# Tuning a minibinder against Max-like protein X

The surface this binder covers on Max-like protein X is built mostly from helices, with a few loop residues between them. Aromatic and aliphatic side chains lie there alongside charged and polar ones. The binder is a helical miniprotein of 63 residues.

Target sequence: QQSFLAHFIAIDYISFLVQQKKKQEDELDALRKDVMALKIMKGNYEEIVEAHQNTPTQGQNQVSDEVKFNVFRSVMDHQFQSFNQSISVASFAELSACVFSWLEEHCKPQTLRELMLGVLRQVNNQLF

Starting binder: MDSLERLLDELFRVLERFRKRMRERFPDLIAKNPDAEELLEVVFERIYKAWKAVIEEIDEALS

A model of the two together, with the target as the first chain:
Amino acid sequence: QQSFLAHFIAIDYISFLVQQKKKQEDELDALRKDVMALKIMKGNYEEIVEAHQNTPTQGQNQVSDEVKFNVFRSVMDHQFQSFNQSISVASFAELSACVFSWLEEHCKPQTLRELMLGVLRQVNNQLF
Amino acid sequence: MDSLERLLDELFRVLERFRKRMRERFPDLIAKNPDAEELLEVVFERIYKAWKAVIEEIDEALS
Repeated sequence: QQSFLAHFIAIDYISFLVQQKKKQEDELDALRKDVMALKIMKGNYEEIVEAHQNTPTQGQNQVSDEVKFNVFRSVMDHQFQSFNQSISVASFAELSACVFSWLEEHCKPQTLRELMLGVLRQVNNQLF
Repeated sequence: MDSLERLLDELFRVLERFRKRMRERFPDLIAKNPDAEELLEVVFERIYKAWKAVIEEIDEALS
């Protein structure tokens, strides 16, 4: 009889790979292009952020983008704080189990959408 | 300009920070285990995919 731990890890990983394989050839190429574009845009974003710290904001589009980035950063910092407060483990096996459990509970698209909308609602109330 | 591309760039930055915080939070567990880098990679990809799906849904709704 196979180990349930080894079976769990293999099934979860295989399910992930099977899902990726079904769309692999098209999505992998698109993902590689997305990563390259994101690295270029990351460099441009860091230059823009640095300029904003040294120069007063000009133009309404730049202000709106800064609000969006601050909202997103706040959402992700809140999510990490939830993770950091939820995890106290003594072994790598426990860490792995807790991380997958946290991902399943807190990183579902529906949960992330509700978190983002809640933060955006708070920011909108502060602006008006 | 396409706000999707900007949000995905920020997502990438935040996930790199998440990896750094994981190493700072569990330095001995991660340093002693050869499987730790694979765990971090799986976590990175699953969080990225979940957030990308949400961001694309919001971008589509606002278009």

Every structure and binding effect described here comes from computation, and none from measurement. Each mutant is made from the best design so far, called the parent, and is compared with it. The first parent is the starting binder, which the modelling cannot place on the target with any certainty.

## Mutant 1: E38T

E38T, in helix 3 of the binder, is predicted to be tolerated, with no real change either way. It replaces a long, acidic side chain with a short, neutral one that branches close to the backbone. Neither version settles into a reliable position on the target, so there are no contacts to compare. The starting binder remains the parent.

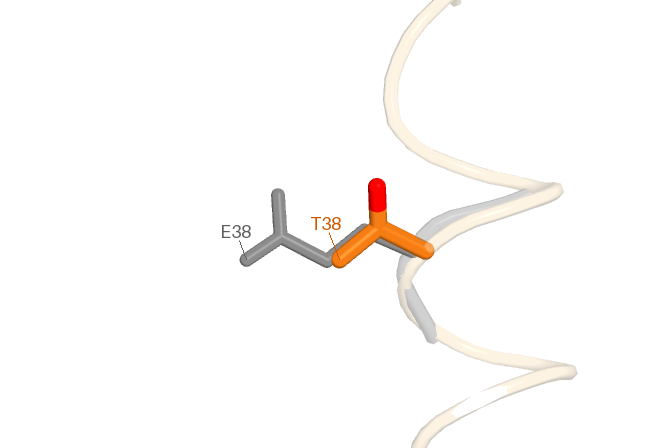
The E38T site, with the old side chain in gray and the new one in orange; target residues are blue in these close-ups, but none is near enough to appear here. Here and below, any dashes link polar atoms that lie close in one sampled model; only those that persist from model to model count as bonds in the text.

## Mutant 2: L8G/F18R/V43I

The triple mutant L8G/F18R/V43I underperforms in silico. L8G and F18R remove large hydrophobic side chains from binder helix 1, while V43I adds a methyl group in helix 3. The binding mode is still uncertain, so contacts offer no explanation. Glycine tends to destabilize helices, and arginine is a poor stand-in for a nonpolar ring, but no single substitution can be blamed. All three are discarded.

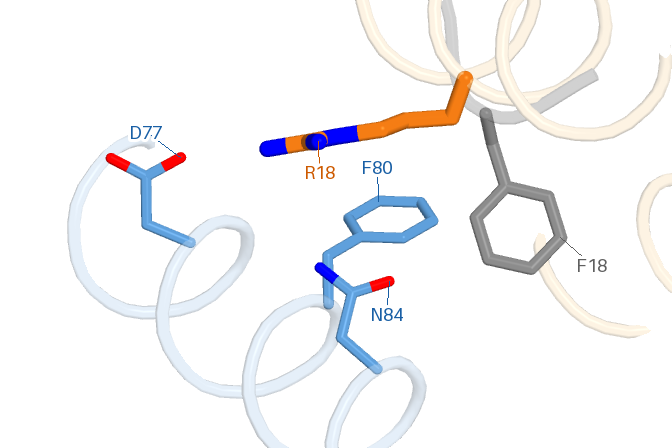
The F18R substitution, shown with target residues D77, F80 and N84.

## Mutant 3: I47M

With I47M, in binder helix 3, the modelled interaction gets much stronger. For the first time the binder takes up a well-defined position, in which M47 rests against the target's W102.

Isoleucine and methionine are similar in size and both are hydrophobic, but they differ in shape. Isoleucine is branched and stiff, whereas methionine is a flexible chain whose sulfur interacts well with aromatic rings. That may let it fit against the tryptophan and help the rest of the binder settle, although there is no dependable earlier structure to check this against. This mutant becomes the parent.

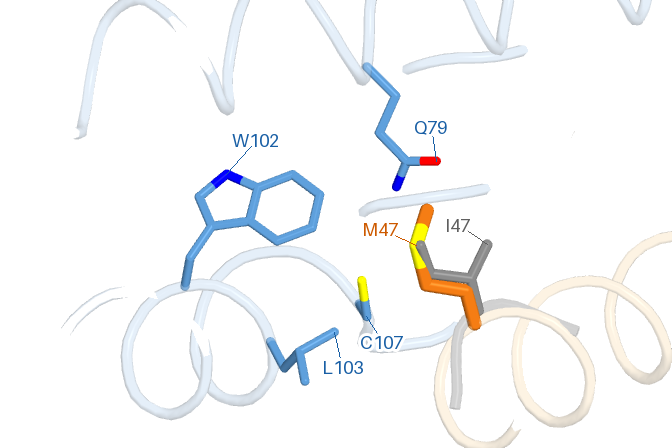
The I47M substitution, shown with target residues Q79, W102, L103 and C107.

## Mutant 4: M22F

The predicted effect of M22F, in binder helix 1, is negative. The methionine touches the target's F83, and the phenylalanine keeps that contact while also reaching L95 and V99. Elsewhere, the binder's S3 loses its hydrogen bond to target K68.

An aromatic ring among hydrophobic neighbors looks attractive, but touching more residues need not mean fitting better. One possibility is that the rigid ring nudges helix 1 out of place where methionine can bend to suit the space. The parent keeps M22.

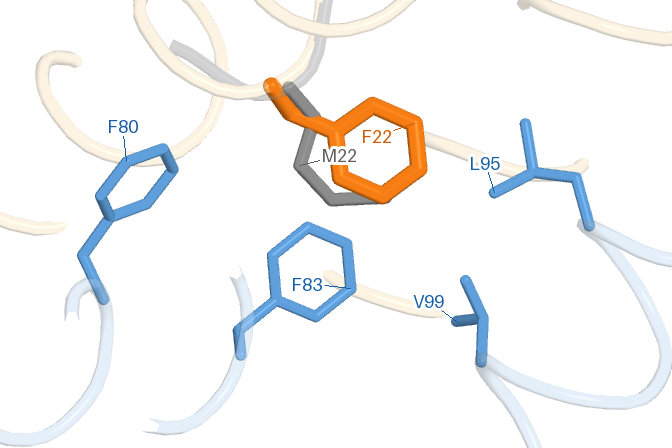
The M22F substitution, shown with target residues F80, F83, L95 and V99.

## Mutant 5: V14L

V14L, also in helix 1, is predicted to be advantageous. Valine already lies against the target's F72 and M76. Leucine holds on to both and extends to R73, whose long aliphatic stem can pack with a nonpolar partner.

The extra carbon probably fills this part of the interface more completely. Leucine also favors a helical backbone more than valine does, which may contribute. V14L joins I47M in the parent.

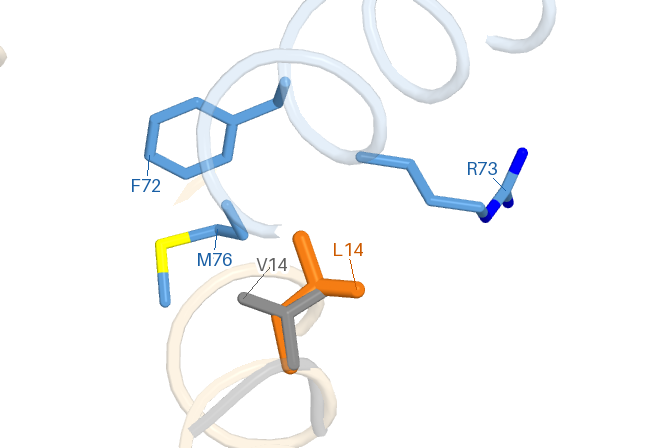
The V14L substitution, shown with target residues F72, R73 and M76.

## Mutant 6: L11F/L14Y/L15M

Changing three helix 1 leucines at once, in L11F/L14Y/L15M, is predicted to be severely damaging. F11 touches target F72 just as L11 does. Y14 keeps M76 but leaves F72 and R73, instead lying against F80 and hydrogen bonding to Q79 and the backbone of F80. M15 has no consistent partner, whereas L15 contacts M76.

The whole binder shifts. Its R21 gains a hydrogen bond to target N84 and its V43 meets L103, but S3 loses its hydrogen bond to K68, and R6 loses both its packing and its salt bridge with D65. Two new aromatic rings may be too bulky for the original arrangement, though the individual effects cannot be separated. The parent is unchanged.

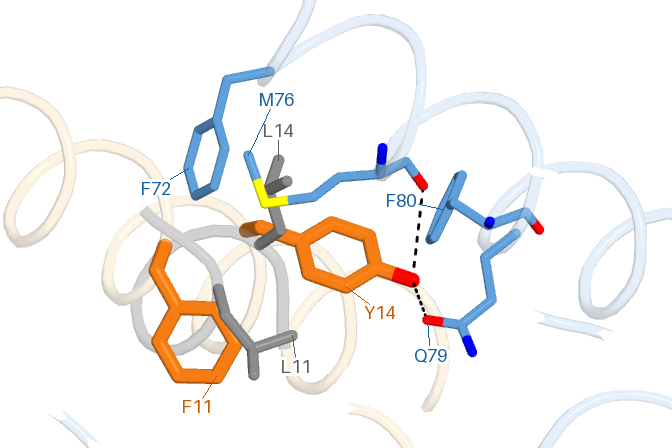
The L14Y and L11F substitutions, shown with target residues F72, M76, Q79 and F80.

## Mutant 7: L29E

L29E, in binder helix 2, makes the modelled interaction weaker. Leucine sits against the target's A90, S91 and L95, where a loop runs into a helix. Glutamate touches S91 and F92 instead, and the binder's L39 also loses contact with L95.

The likely problem is that a carboxylate arrives beside nonpolar residues without finding a salt bridge or hydrogen bond to make up for the lost packing. The substitution is dropped.

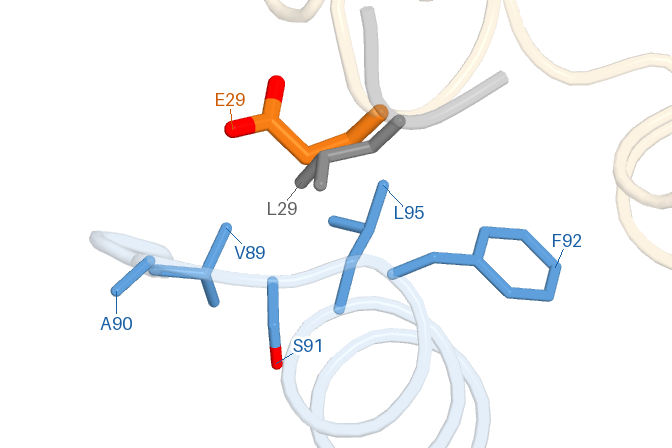
The L29E substitution, shown with target residues V89, A90, S91, F92 and L95.

## Mutant 8: M22F

M22F, now made on a parent carrying L14, again underperforms in silico. As before, the ring adds target L95 and V99 to the contact that methionine makes with F83. This time the loss elsewhere is the packing of binder R6 against target D65.

In both backgrounds a contact disappears near the start of helix 1, far from the substitution, which is consistent with a small displacement of that helix. Methionine stays.

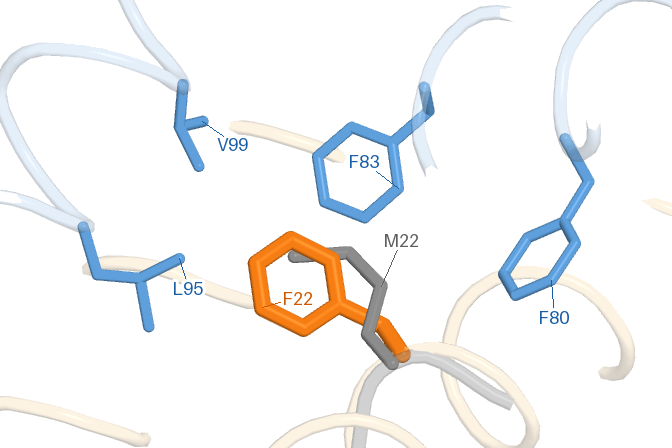
The M22F substitution, shown with target residues F80, F83, L95 and V99.

## Mutant 9: E10M

E10M, in helix 1, is predicted to be neutral. The glutamate lies along target F69 and forms a salt bridge with R73. Methionine gives up the salt bridge, keeps F69 and adds D65 and K68. The binder's L14 also picks up F69, while its L29 loses A90.

Broader packing seems to roughly offset the lost charge pair. With no clear gain, the parent retains E10.

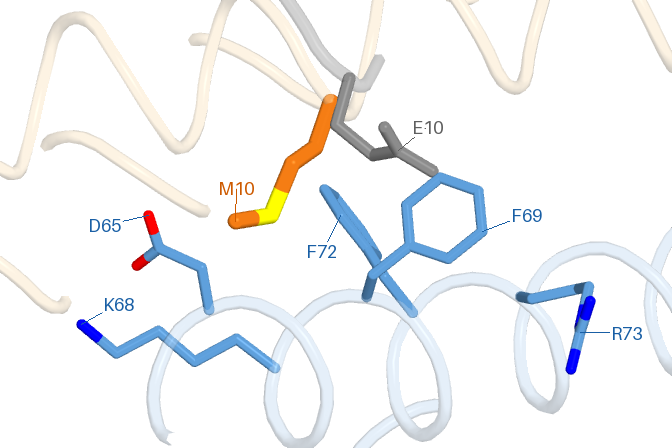
The E10M substitution, shown with target residues D65, K68, F69, F72 and R73.

## Mutant 10: A36M

For A36M, in binder helix 3, the predicted effect is negative. Alanine touches the target's F92, and methionine reaches both F92 and L95. However, binder L29 loses contact with target A90, and the salt bridge between binder R46 and target E104 breaks.

There may be too little room here for a long side chain, so that accommodating it disturbs other parts of the interface. A36 is kept.

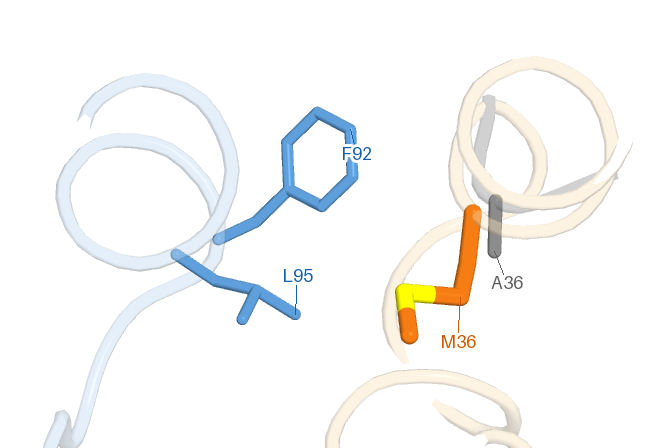
The A36M substitution, shown with target residues F92 and L95.

## Mutant 11: L11A/E16K/L29R

The combination L11A/E16K/L29R outperforms the parent in silico. In helix 1, L11A gives up contact with target F72 and leaves an alanine that only grazes M76. E16K reverses a charge in the same helix, at a position with no persistent target contact before or after. In helix 2, L29R exchanges packing against A90, S91 and L95 for hydrogen bonds to the backbone of V89 and A90.

Other contacts rearrange. Binder F18 leaves target F83 and gains M76 and Q79, and binder P27 meets V89. The S3 hydrogen bond to target K68 and the R17 salt bridge to target D77 are lost.

Arginine can donate hydrogen bonds to a loop's backbone carbonyls, which the glutamate tried earlier at position 29 cannot. That is a plausible source of the gain, but the smaller residue at 11 or the new charge at 16 could also matter. All three substitutions pass into the parent together.

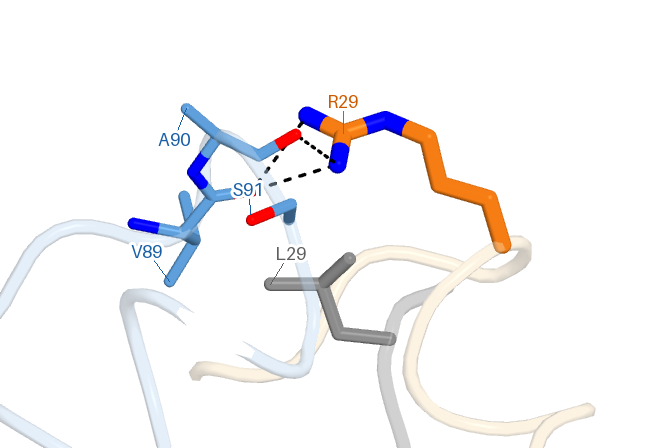
The L29R substitution, shown with target residues V89, A90 and S91.

## Mutant 12: A50V

After A50V, in binder helix 3, the modelled interaction gets far weaker. Alanine sits against target P109, and valine touches L112 as well. The salt bridge from binder R46 to target E104 disappears. Binder R13 also moves away from the like-charged R73 of the target, a change that would hardly be expected to hurt.

Two extra methyl groups so close to the backbone may wedge the helix away from the target, and valine is also a poorer helix former than alanine. The substitution is not carried forward.

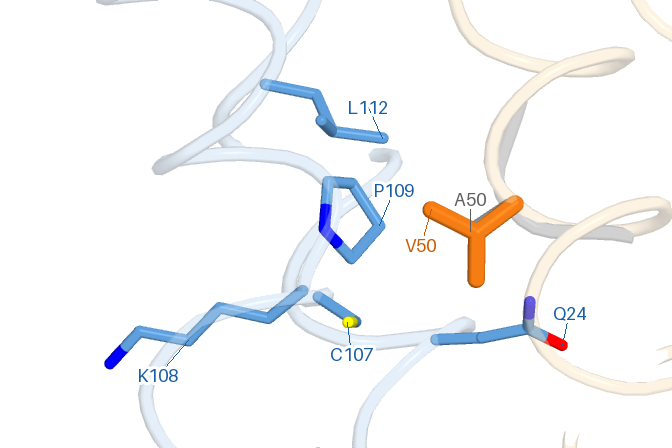
The A50V substitution, shown with target residues including C107, K108, P109 and L112.

## Mutant 13: M22F

On the parent that includes L11A/E16K/L29R, M22F is predicted to be strongly damaging. The phenylalanine once more contacts target F83, L95 and V99, where methionine contacts only F83. Binder F18 regains F83, but V43 loses target L103, and R13 draws away from R73.

These changes do not explain why the penalty is larger here. Still, the direction agrees with the earlier backgrounds and suggests that the site suits a flexible chain better than a ring. M22 remains.

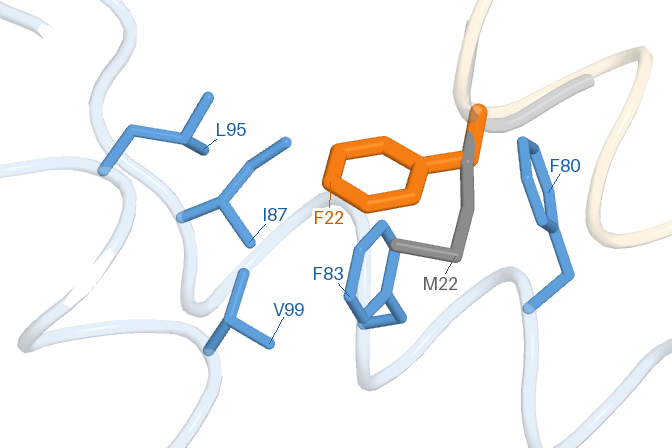
The M22F substitution, shown with target residues F80, F83, I87, L95 and V99.

## Mutant 14: F26R

F26R, in the binder loop after helix 1, has a large negative predicted effect. In the parent, the phenylalanine lies against target L95. With arginine, the binder can no longer be placed reliably at all.

A charged group is a poor partner for leucine, so the substitution probably removes a hydrophobic anchor, and it may also unsettle the binder's own loop. The parent keeps F26.

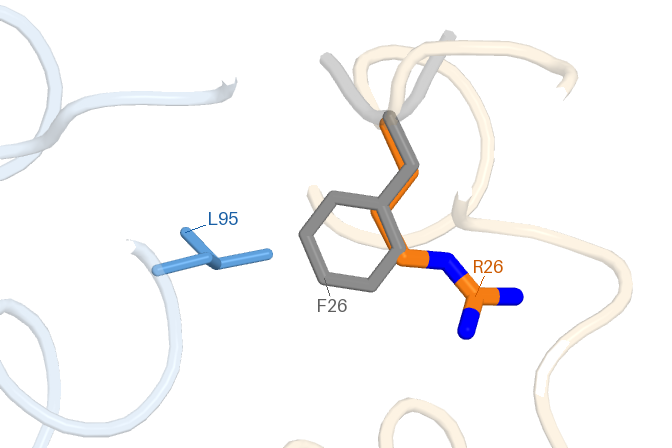
The F26R substitution, shown with target residue L95.

## Mutant 15: E10M

E10M on the current parent is again predicted to be tolerated, without a clear benefit. Here the helix 1 glutamate only touches target F69 and has no salt bridge to lose. Methionine spreads across D65, K68, F69 and F72. Binder L14 gains F69 while L7 loses it, and R13 moves away from target R73.

The packing around F69 appears to be redistributed more than improved, and E10 stays.

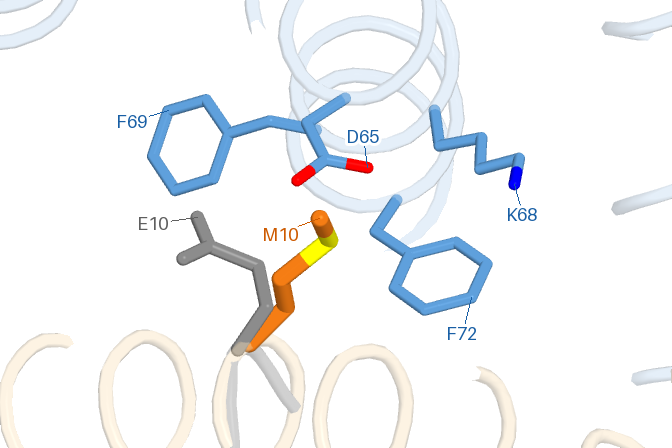
The E10M substitution, shown with target residues D65, K68, F69 and F72.

## Mutant 16: R25V

R25V, at the end of binder helix 1, underperforms by a wide margin in silico. The arginine lies against target N84 and hydrogen bonds to it. With valine, the complex loses its well-defined arrangement.

Valine has neither the reach nor the polar groups to reproduce that interaction, and its branching may also disturb the end of the helix. R25 is retained.

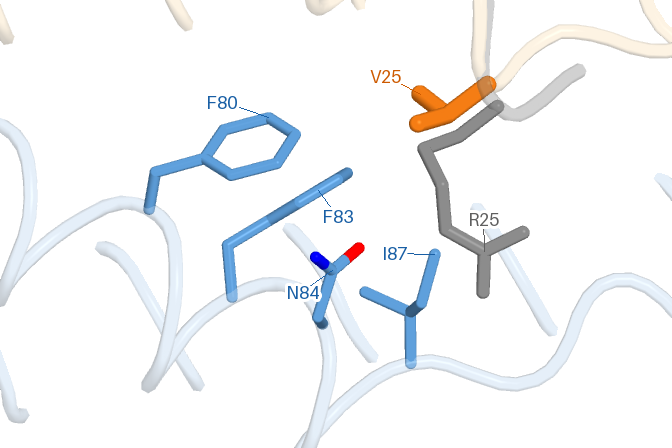
The R25V substitution, shown with target residues F80, F83, N84 and I87.

## Mutant 17: D9A/F26L/Y48K

D9A/F26L/Y48K leaves the modelled interaction about as strong as before. Position 9 in helix 1 and position 48 in helix 3 make no lasting target contact in either version. In the loop, L26 touches target L95 just as F26 does. Binder A11 gains F72 and V43 gains W102, while L7 loses F69 and R17 moves away from the like-charged R73.

Set beside F26R, this suggests that position 26 needs hydrophobic character more than an aromatic ring, although the accompanying substitutions could mask a small effect. The parent is not replaced.

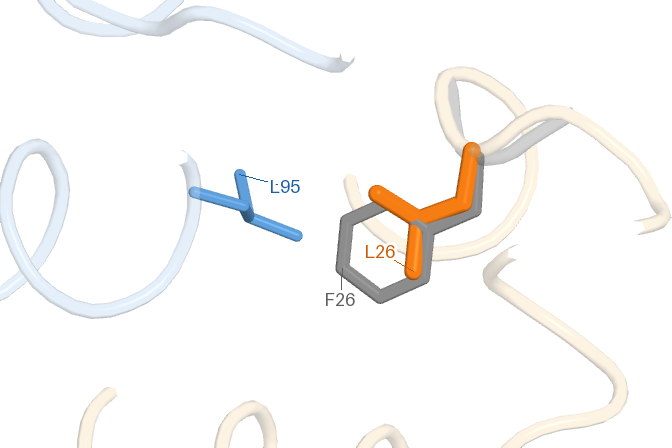
The F26L substitution, shown with target residue L95.

## The resulting design

The best design is mutant 11, which carries L11A/V14L/E16K/L29R/I47M relative to the start. It far outperforms the starting binder in silico, and its interface is predicted with confidence.

Final binder: MDSLERLLDEAFRLLKRFRKRMRERFPDRIAKNPDAEELLEVVFERMYKAWKAVIEEIDEALS

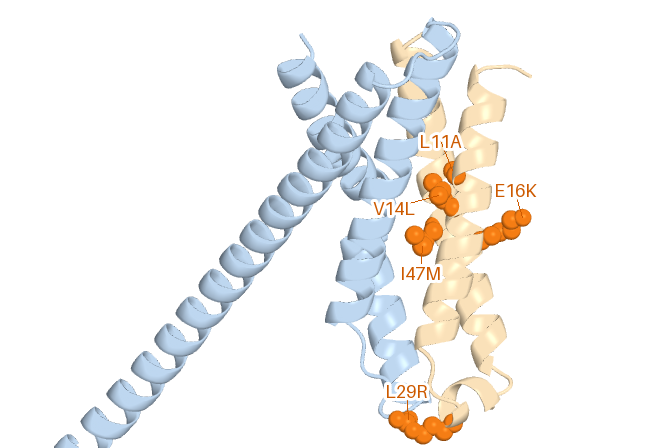
The final complex, with the target in pale blue, the binder in pale orange and the side chains that differ from the start as orange spheres.

## What this target wants from a binder

The predictions favor broad hydrophobic coverage with carefully matched side-chain shapes. From binder helix 1, L7, L14, L15 and F18 cover the target's F69, F72, M76 and F80. From helix 3, L39, V42 and V43 meet the stretch from F92 to L103, while W51 and V54 reach L112 and M116, with W51 also hydrogen bonding to Q79. Many of these positions were never varied alone, so their roles rest mainly on the modelled structure.

The clearest predicted preferences are for methionine at binder position 47 beside target W102, leucine at 14 against F72 and M76, methionine at 22 against F83, and a hydrophobic residue at 26 against L95. Alanine is favored over the larger residues tried at 36 and 50, while position 10 accepts either glutamate or methionine.

Among the polar contacts, the predictions favor keeping binder R25 at target N84. R29 at the backbone of V89 and A90 looks useful, though it is supported only as part of a combination. Salt bridges from binder R6, R21, R46 and E57 to target D65, D77, E104 and R113, respectively, complete the modelled interface.

The predictions argue against a phenylalanine at 22, extra bulk at 36 or 50, valine at 25, arginine at 26 and glutamate at 29. On this surface, a larger side chain often touches more of the target while giving a weaker modelled interaction, so each new contact should be weighed against what it displaces.